Interviewer: What is the target?

Designer: A lysozyme inhibitor LprI family protein from Flavobacteriaceae, possibly just one domain of it.

Interviewer: Here is the target sequence: MKHTVVLLLFLIITLYSFGQEKRHSIDAENSKCLENAVPTTIGSIKCEQNALQAWKAALSEVIEQIKTETTLVNVALFENAQKNWETFHKSDIAFYVSYYRKNYQGGSLAMAAATSYEKRQLRERVLYLLDFYEELTEQ

And here is the starting binder, a 79-residue miniprotein: MKNTKGMTKEELKAYLEEQIEILLKRMDELSEEYDKASEESPKLDEKARAKYDKEMDKLFDQIKALFELLAIIEEIINA

Structure prediction before any mutation:
């Protein structure tokens, strides 16, 4: 049991460390939220959920931006690739949610870990697409 | 469960936040109950584990649904 608590505390520390990486304004807002909410687990979950919603909006925005570049982008191929990524993303999240709920028996800490994972995977996709969009607009 | 009829959007937001906190606390309580039962009976049977997992899955889904409602309410408030 003490080993399980130490693992969960390490996971929470890792979550806060990722919230400090500042590659987007959402990262800065997330870091500020976590600084004000820590040390509570509930507060950290709220911060991660808010960041997740912001990344969802950012994803929609960058997708529409890429689709406007019709002279450079085969929009049909892009839409298909993005749809396949969304299918994968849902399956990936479902797996890790199942893993955290069954293996971290920590209640709200497992919820925090799962929420943070979902946020990080969505953030990674948005940043990837933003890098691609930057390449498009540099042409 | 409280009747939400007549609440302002700000009152509804606070109510949803309170419900989330109650359910998260329940998750922690359930986790501690299971940990204690496991320590007292290291060979806790599969039915007890399945029941615990089912309750945790339910709490997880309920909390996610409440966060989704809260996001909708916050969008309306900030519109």
């Amino acid at each position: 049991m003490k080993h399980t608590v130490v693992l969960l505390l390490f996971l929470i520390i890792t979550l806060y460390s990722f919230g400090q990486e500042k590659r987007h304004s959402i990262d800065a807002e997330n870091s500020k939220c976590l600084e004000n909410a820590v040390p509570t687990t509930i507060g950290s979950i709220k911060c991660e959920q808010n960041a997740l919603q912001a990344w969802k909006a950012a994803l929609s925005e960058v997708i529409e931006q890429i689709k406007t570049e019709t002279t450079l982008v085969n929009v049909a191929l892009f839409e298909n690739a993005q749809k396949n990524w969304e299918t994968f993303h849902k399956s990936d999240i479902a797996f890790y949610v199942s893993y955290y709920r069954k293996n971290y028996q920590g209640g709200s800490l497992a919820m925090a870990a799962a929420t943070s994972y979902e946020k990080r995977q969505l953030r990674e996709r948005v940043l990837y697409l933003l890098d691609f969009y930057e390449e498009l607009t540099e042409q | 469960m409280k009747n939400t009829k007549g609440m302002t959007k700000e009152e509804l937001k606070a109510y949803l936040e309170e419900q989330i906190e109650i359910l998260l606390k329940r998750m922690d309580e359930l986790s501690e109950e299971y940990d204690k039962a496991s320590e007292e009976s290291p060979k806790l049977d599969e039915k007890a584990r399945a029941k615990y997992d089912k309750e945790m899955d339910k709490l997880f889904d309920q909390i996610k649904a409440l966060f989704e409602l809260l996001a909708i309410i916050e969008e309306i408030i900030n519109a």

What does the site look like?

Designer: It is mostly helical. The target offers hydrophobic Ile42, Ile45, Val97 and Met111, a stretch from Gln105 to Ser108 that runs from a loop into a helix, and charged residues including Lys46, Arg101 and Glu118. Two binder helices lie against it. All structures and binding changes here are computed, reflecting how a prediction model rates each mutant's interface, and none is measured.

Interviewer: Leu24, in the binder's first helix, packs against the target's Ile42, Ile45, Ser108 and Met111. How does L24I affect the predicted favourability of binding?

Designer: It goes up, so this mutant becomes the working design. Ile24 touches just Ile42 and Ser108 in this model, while the binder's Asp53 and Met56 pick up the target's Arg101. Isoleucine branches closer to the backbone, which may let the helices settle differently.

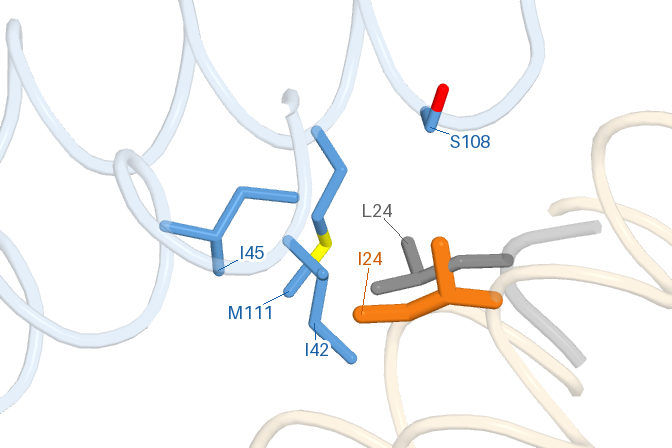
L24I with target Ile42, Ile45, Ser108 and Met111, showing the old side chain in gray, the new one in orange and target residues in blue. Here and below, any dashes link polar atoms that lie close in one sampled model; the text goes by what most predictions agree on, which may be fewer bonds.

Interviewer: Met56, in the second helix, now rests on the target's Arg101. Is M56Q expected to increase affinity?

Designer: Yes, an increase is expected, and it joins L24I in the working design. Gln56 lies against the target's Gly106 and hydrogen-bonds to the Gly107 backbone, while the binder's Asp61 replaces Asp53 in pairing with Arg101. An amide probably suits this exposed backbone better than methionine does.

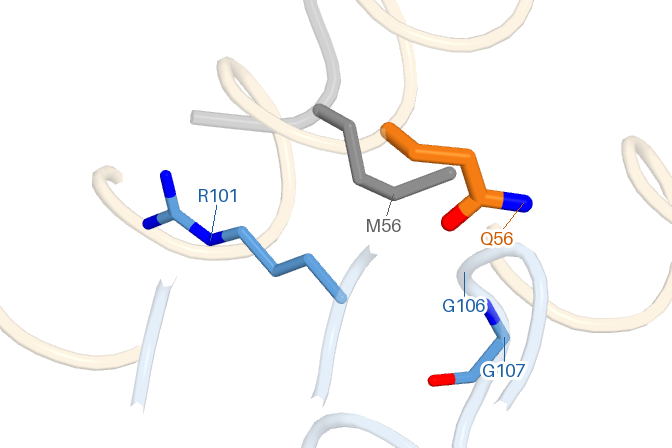
M56Q with target Arg101, Gly106 and Gly107.

Interviewer: Asp28 in the first helix hydrogen-bonds to both the side chain and backbone of the target's Ser108, and Ala71 in the second touches its Gln53. Do D28F and A71L together impair predicted binding?

Designer: Yes, severely. The model cannot place the binder with confidence, so I can describe no new contacts. Phenylalanine cannot make aspartate's hydrogen bonds, and both replacements add bulk, so either could be responsible.

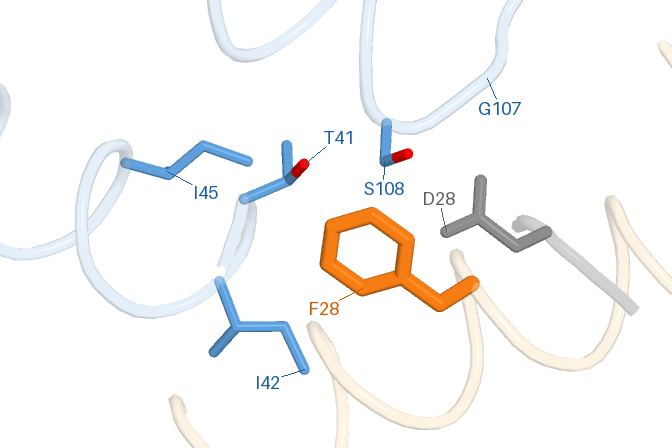
D28F with target Ile42, Ile45, Gly107 and Ser108.

Interviewer: Glu21 in the first helix touches the target's Ile42 and forms a salt bridge with Lys46. Estimate what E21L does alongside D28A, at the Ser108 contact.

Designer: The pair likely impairs binding greatly. Leu21 only grazes Ile42, and Ala28 hardly reaches Ser108. Losing both sets of polar interactions is a plausible cause, though this mutant cannot separate them.

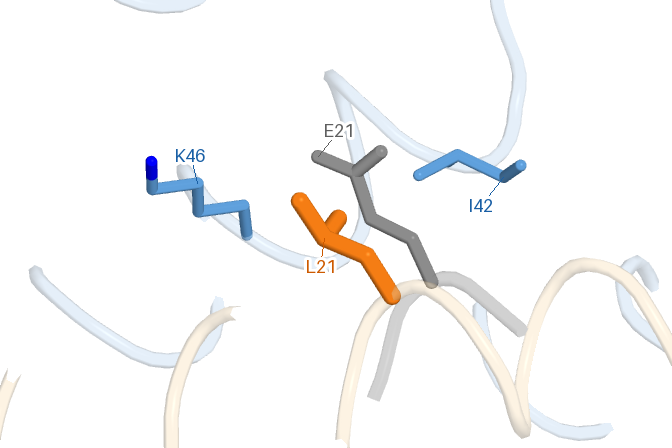
E21L with target Ile42 and Lys46.

Interviewer: In the second helix, Arg49 brushes the target's Lys102 and Gln105. Lys64 hydrogen-bonds to its Gln49, lies on Met111 and pairs with Glu118. How does predicted binding respond to R49L with K64T?

Designer: It is essentially unaffected, and neither is kept. Leu49 has no lasting contact, and Thr64 scarcely meets Gln49 and Met111. The binder's Glu68 gains a salt bridge to the target's Lys56, which may offset the losses.

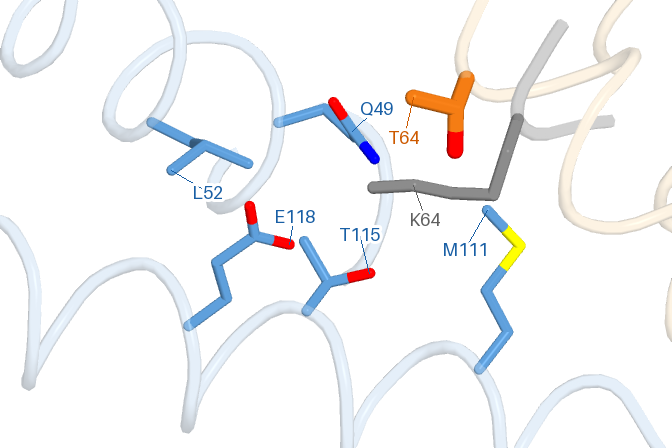
K64T with target Gln49, Met111 and Glu118.

Interviewer: Asp61, also in the second helix, has a salt bridge to the target's Arg101. Is D61L expected to raise affinity?

Designer: No, little change is expected, so Asp61 stays. Leucine makes no stable contact with the target. The bridge seems dispensable, perhaps because other binder residues also meet Arg101.

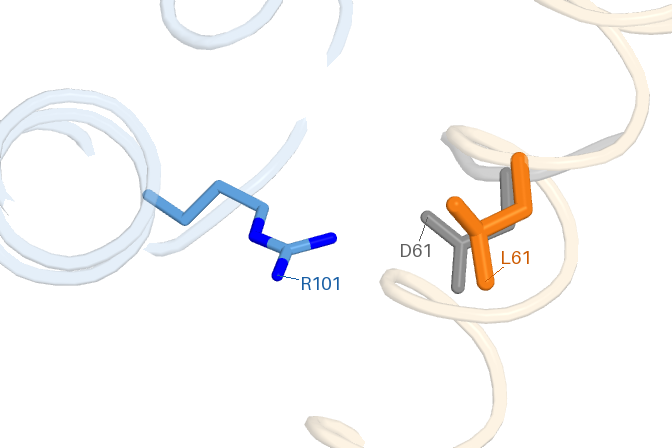
D61L beside target Arg101.

Interviewer: Back at Lys64, with its contacts to the target's Gln49, Met111 and Glu118, does K64R impair modelled binding?

Designer: Yes, it does. Arginine retains the Glu118 bridge but loses the other two contacts and brings its positive charge near the target's Lys56. Since the threonine mutant tolerates weakening those contacts, repulsion is the likelier explanation.

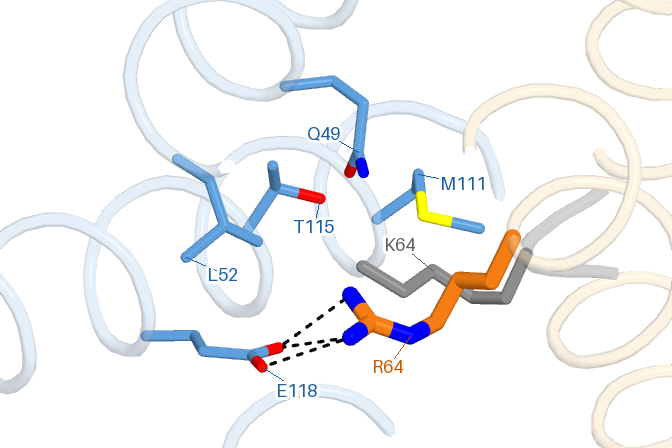
K64R with target Gln49, Met111 and Glu118.

Interviewer: Phe67, further along that helix, sits against the target's Ile45 and Gln49. What is your estimate for F67M?

Designer: It likely impairs binding. Methionine reaches the same two residues, but the binder's Ile24 loses its contact with Ile45, which it does make in the working design. A flexible chain may support this patch less well than a flat ring.

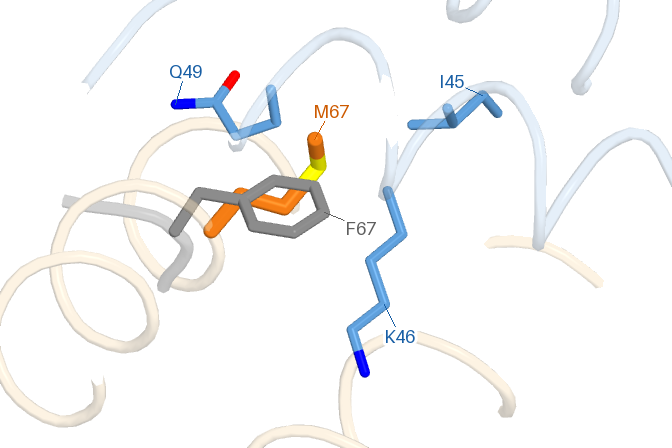
F67M with target Ile45, Lys46 and Gln49.

Interviewer: Phe60 in the second helix covers the target's Val97, Arg101, Met111 and Ala114. How is predicted binding affected by F60W together with D28K, at the Ser108 contact?

Designer: It goes down sharply. Trp60 keeps those neighbours and adds Ala110, but Lys28 has no consistent partner, and the binder's Tyr52 loses a hydrogen bond to the target's Gln105. I suspect the missing Ser108 bonds, although tryptophan's bulk could contribute.

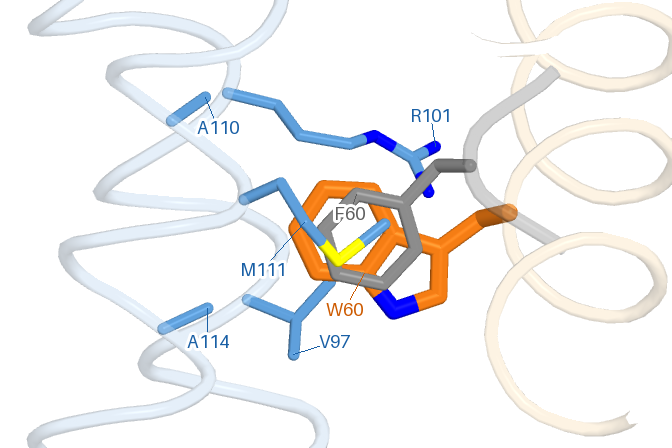
F60W with target Val97, Arg101, Ala110, Met111 and Ala114.

Interviewer: Is E21S, which removes the glutamate touching the target's Ile42 and Lys46, expected to increase affinity?

Designer: No, it should stay about the same, and the mutation is not carried forward. Serine hydrogen-bonds to Lys46, so a neutral polar group seems sufficient. That points suspicion toward D28A in the earlier pair, though leucine at 21 remains untested alone.

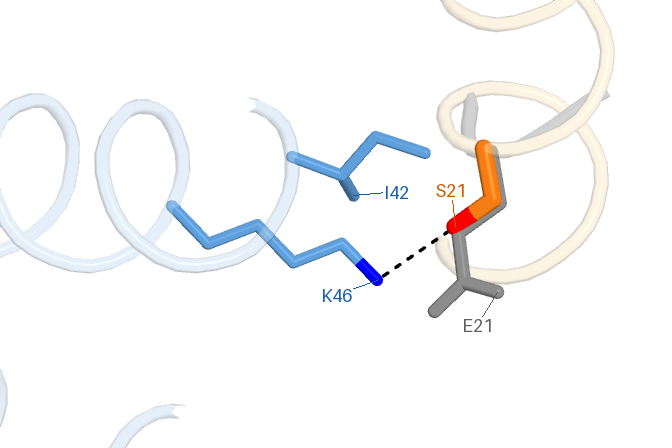
E21S with target Ile42 and Lys46.

Interviewer: Ile24 contacts the target's Ile42 and Ile45. Tyr52, in the second helix, lies on its Gln105 and hydrogen-bonds to that residue's backbone. Is predicted binding impaired by I24M with Y52N?

Designer: Yes, heavily, and no reliable binding arrangement emerges. One mutation swaps a branched side chain for a flexible one, and the other removes a ring from beside the target's loop. I cannot tell which matters more.

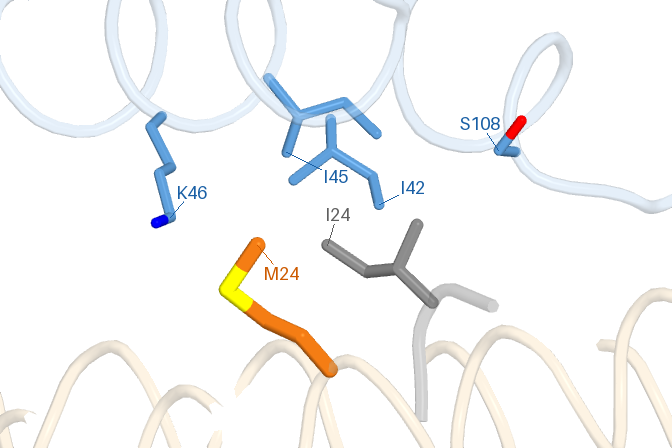
I24M, laid onto the working design's pose, with target Ile42, Ile45, Lys46 and Ser108.

Interviewer: Estimate the effect of R49E with F67Y. Arg49 lightly touches the target's Lys102 and Gln105, and Phe67 sits on Ile45 and Gln49.

Designer: The pair likely maintains binding, and the working design is unchanged. Tyr67 keeps both contacts and adds Lys46, consistent with a ring suiting this spot. The binder's Glu49 and Glu68 gain bridges to the target's Lys102 and Lys56, while Glu21 and Asp61 lose theirs, so the changes may cancel.

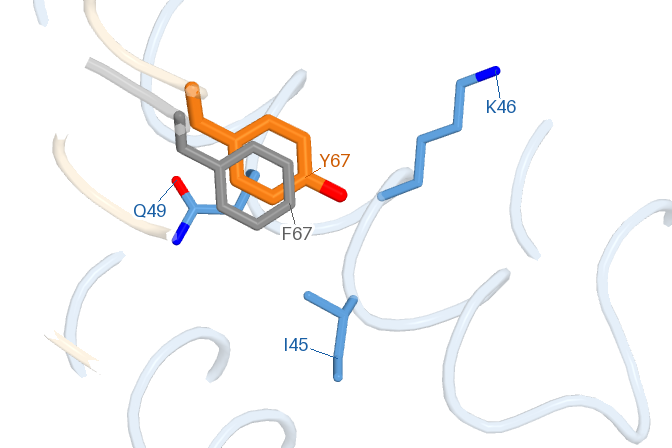
F67Y with target Ile45, Lys46 and Gln49.

Interviewer: And how does predicted binding change when F67K replaces that ring on Ile45 and Gln49?

Designer: It goes down. Lysine hydrogen-bonds to the target's Gln49 and Thr115 but leaves Ile45, and the binder's Glu21 loses Lys46. New polar bonds apparently do not make up for uncovering a hydrophobic residue.

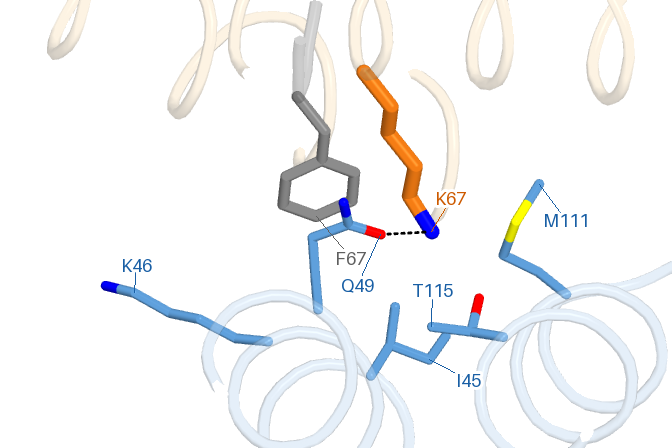
F67K with target Ile45, Gln49 and Thr115.

Interviewer: Gln56 meets the target's Gly106 and Gly107 backbone, and Phe60 covers Val97, Arg101, Met111 and Ala114. Are Q56S and F60Y together expected to increase affinity?

Designer: No, a decrease is expected. Ser56 loses both glycines and only skims Arg101, while Tyr60 keeps its neighbours apart from Arg101. Serine may be too short, or tyrosine's hydroxyl may be unwelcome on a largely nonpolar surface.

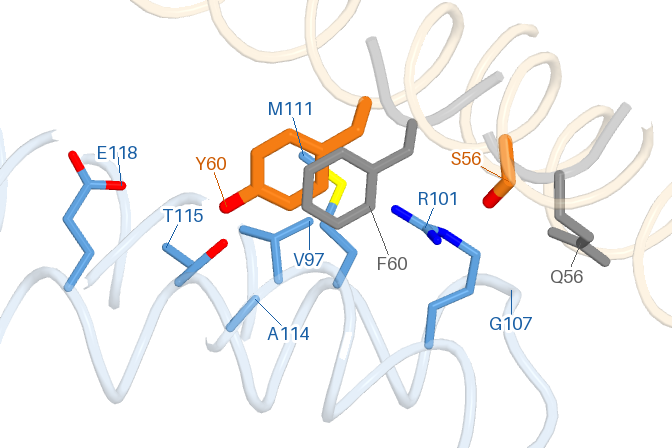
Q56S and F60Y with target Val97, Arg101, Gly107, Met111 and Ala114.

Interviewer: Suppose F60Y comes instead with Y52T, replacing the tyrosine on the target's Gln105. Is modelled binding impaired?

Designer: Yes, drastically, with no trustworthy placement of the binder. Both mutants that shrink Tyr52 end this way, suggesting that its ring matters, but each carries a second mutation.

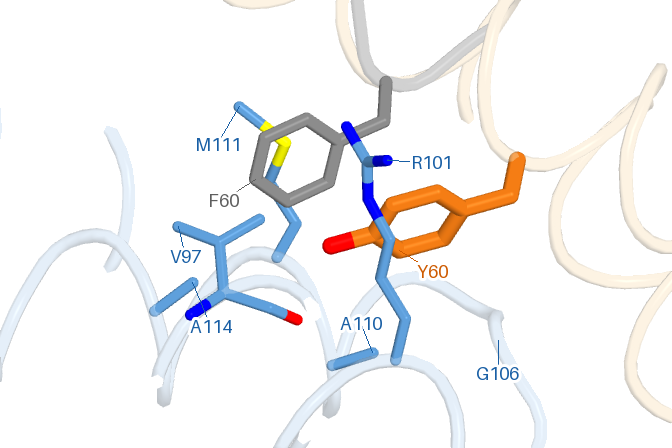
F60Y, laid onto the working design's pose, with target Val97, Arg101, Met111 and Ala114.

Interviewer: Estimate the effect of D28S alone, where aspartate bonds to the side chain and backbone of the target's Ser108.

Designer: It likely impairs binding. Serine keeps a hydrogen bond to Ser108 but not the one to its backbone, and the binder's Gln56 loses its bond to Gly107. Here position 28 is isolated. A carboxylate can accept hydrogen bonds on both oxygens and is well suited to backbone amides near the start of a helix, which fits every replacement faring worse.

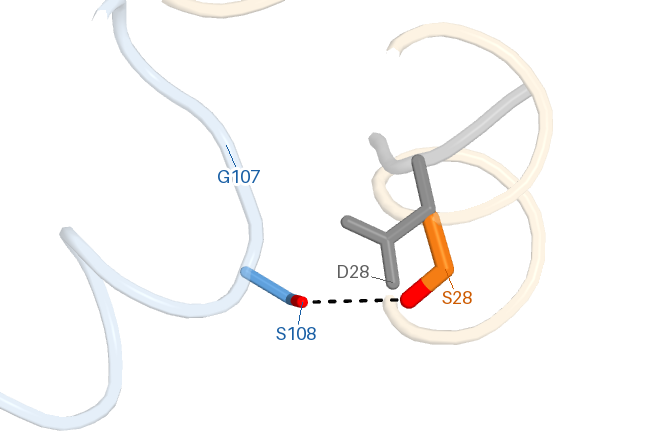
D28S with target Gly107 and Ser108.

Interviewer: Its neighbour Met27 lies across the target's Gly107 and Met111. How does M27Y affect predicted binding?

Designer: It becomes less favourable. Tyrosine keeps both contacts and hydrogen-bonds to the target's Arg101, but the binder shifts, parting its Glu21 from Lys46 and its Ile24 from Ile45. The rigid ring probably fits only by displacing the first helix.

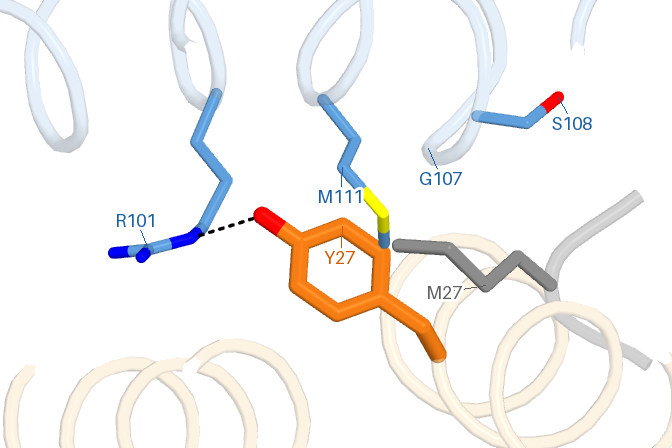
M27Y with target Arg101, Gly107, Ser108 and Met111.

Interviewer: Lys25 in the first helix touches the target's Ile42, and Phe60 spans Val97, Arg101, Met111 and Ala114. Is K25R with F60I expected to increase affinity?

Designer: Yes, an increase is expected, and both enter the working design. Arg25 has no persistent contact, and Ile60 touches only Met111. The binder's Tyr52 moves from Gln105 to Arg101, Asp53 pairs with that arginine, and Ser31 meets the target's Gly106. A smaller residue at 60 may permit this rearrangement, but neither mutation can be credited alone.

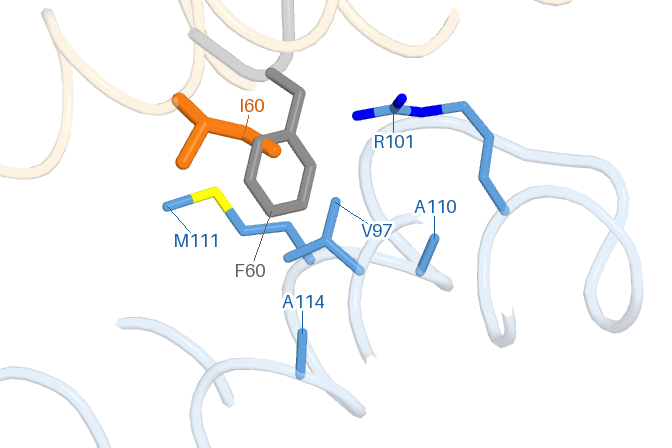
F60I with target Val97, Arg101, Met111 and Ala114.

Interviewer: Ile63 in the second helix also rests on the target's Met111. Does I63W impair predicted binding?

Designer: Yes, greatly. The model finds no dependable way to dock this mutant. Tryptophan is probably too large for a spot where several binder side chains already surround Met111.

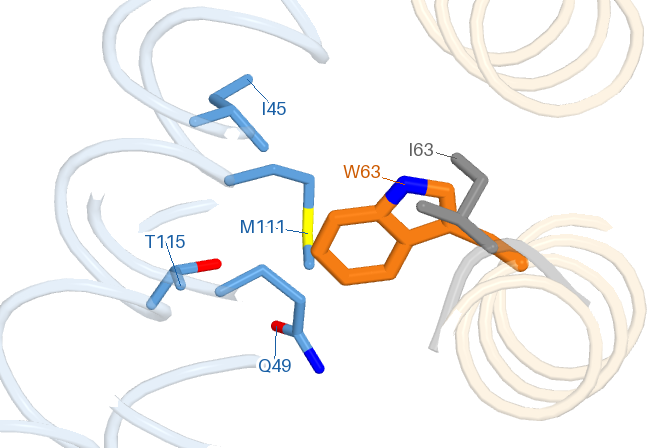
I63W with target Ile45, Gln49, Met111 and Thr115.

Interviewer: Which design comes out best overall?

Designer: The one carrying L24I, K25R, M56Q and F60I. Its interface is modelled with confidence, and it is predicted to bind far better than the start. Its sequence is: MKNTKGMTKEELKAYLEEQIEILIRRMDELSEEYDKASEESPKLDEKARAKYDKEQDKLIDQIKALFELLAIIEEIINA

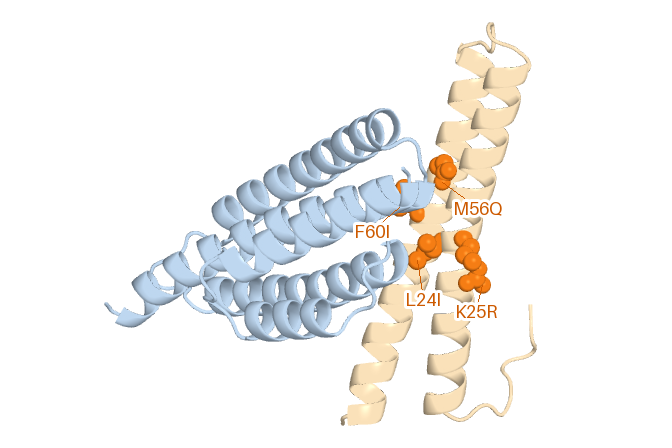
The final complex, with the target in pale blue, the binder in pale orange and side chains that differ from the start as orange spheres.

Interviewer: So what does this target want from a binder?

Designer: The predictions favor a hydrophobic centre of modest side chains: the binder's Ile24 on the target's Ile42 and Ile45, and Met27, Ile60 and Ile63 around Met111. They also favor an aromatic ring at 67 over Ile45 and Gln49, and aspartate at 28 to bond with Ser108.

Near the target's Arg101, they favor glutamine at 56 and, less certainly, tyrosine at 52, with the binder's Asp53 and Asp57 supplying salt bridges in the final model. Individual bridges from 21, 61 and 64 appear more negotiable.

Avoid replacing Asp28, putting large rings at 27 or 63, exchanging the ring at 67 for a flexible chain, or placing arginine at 64 near the target's Lys56. In these predictions, an extra contact is worth little if it unsettles the fit around it.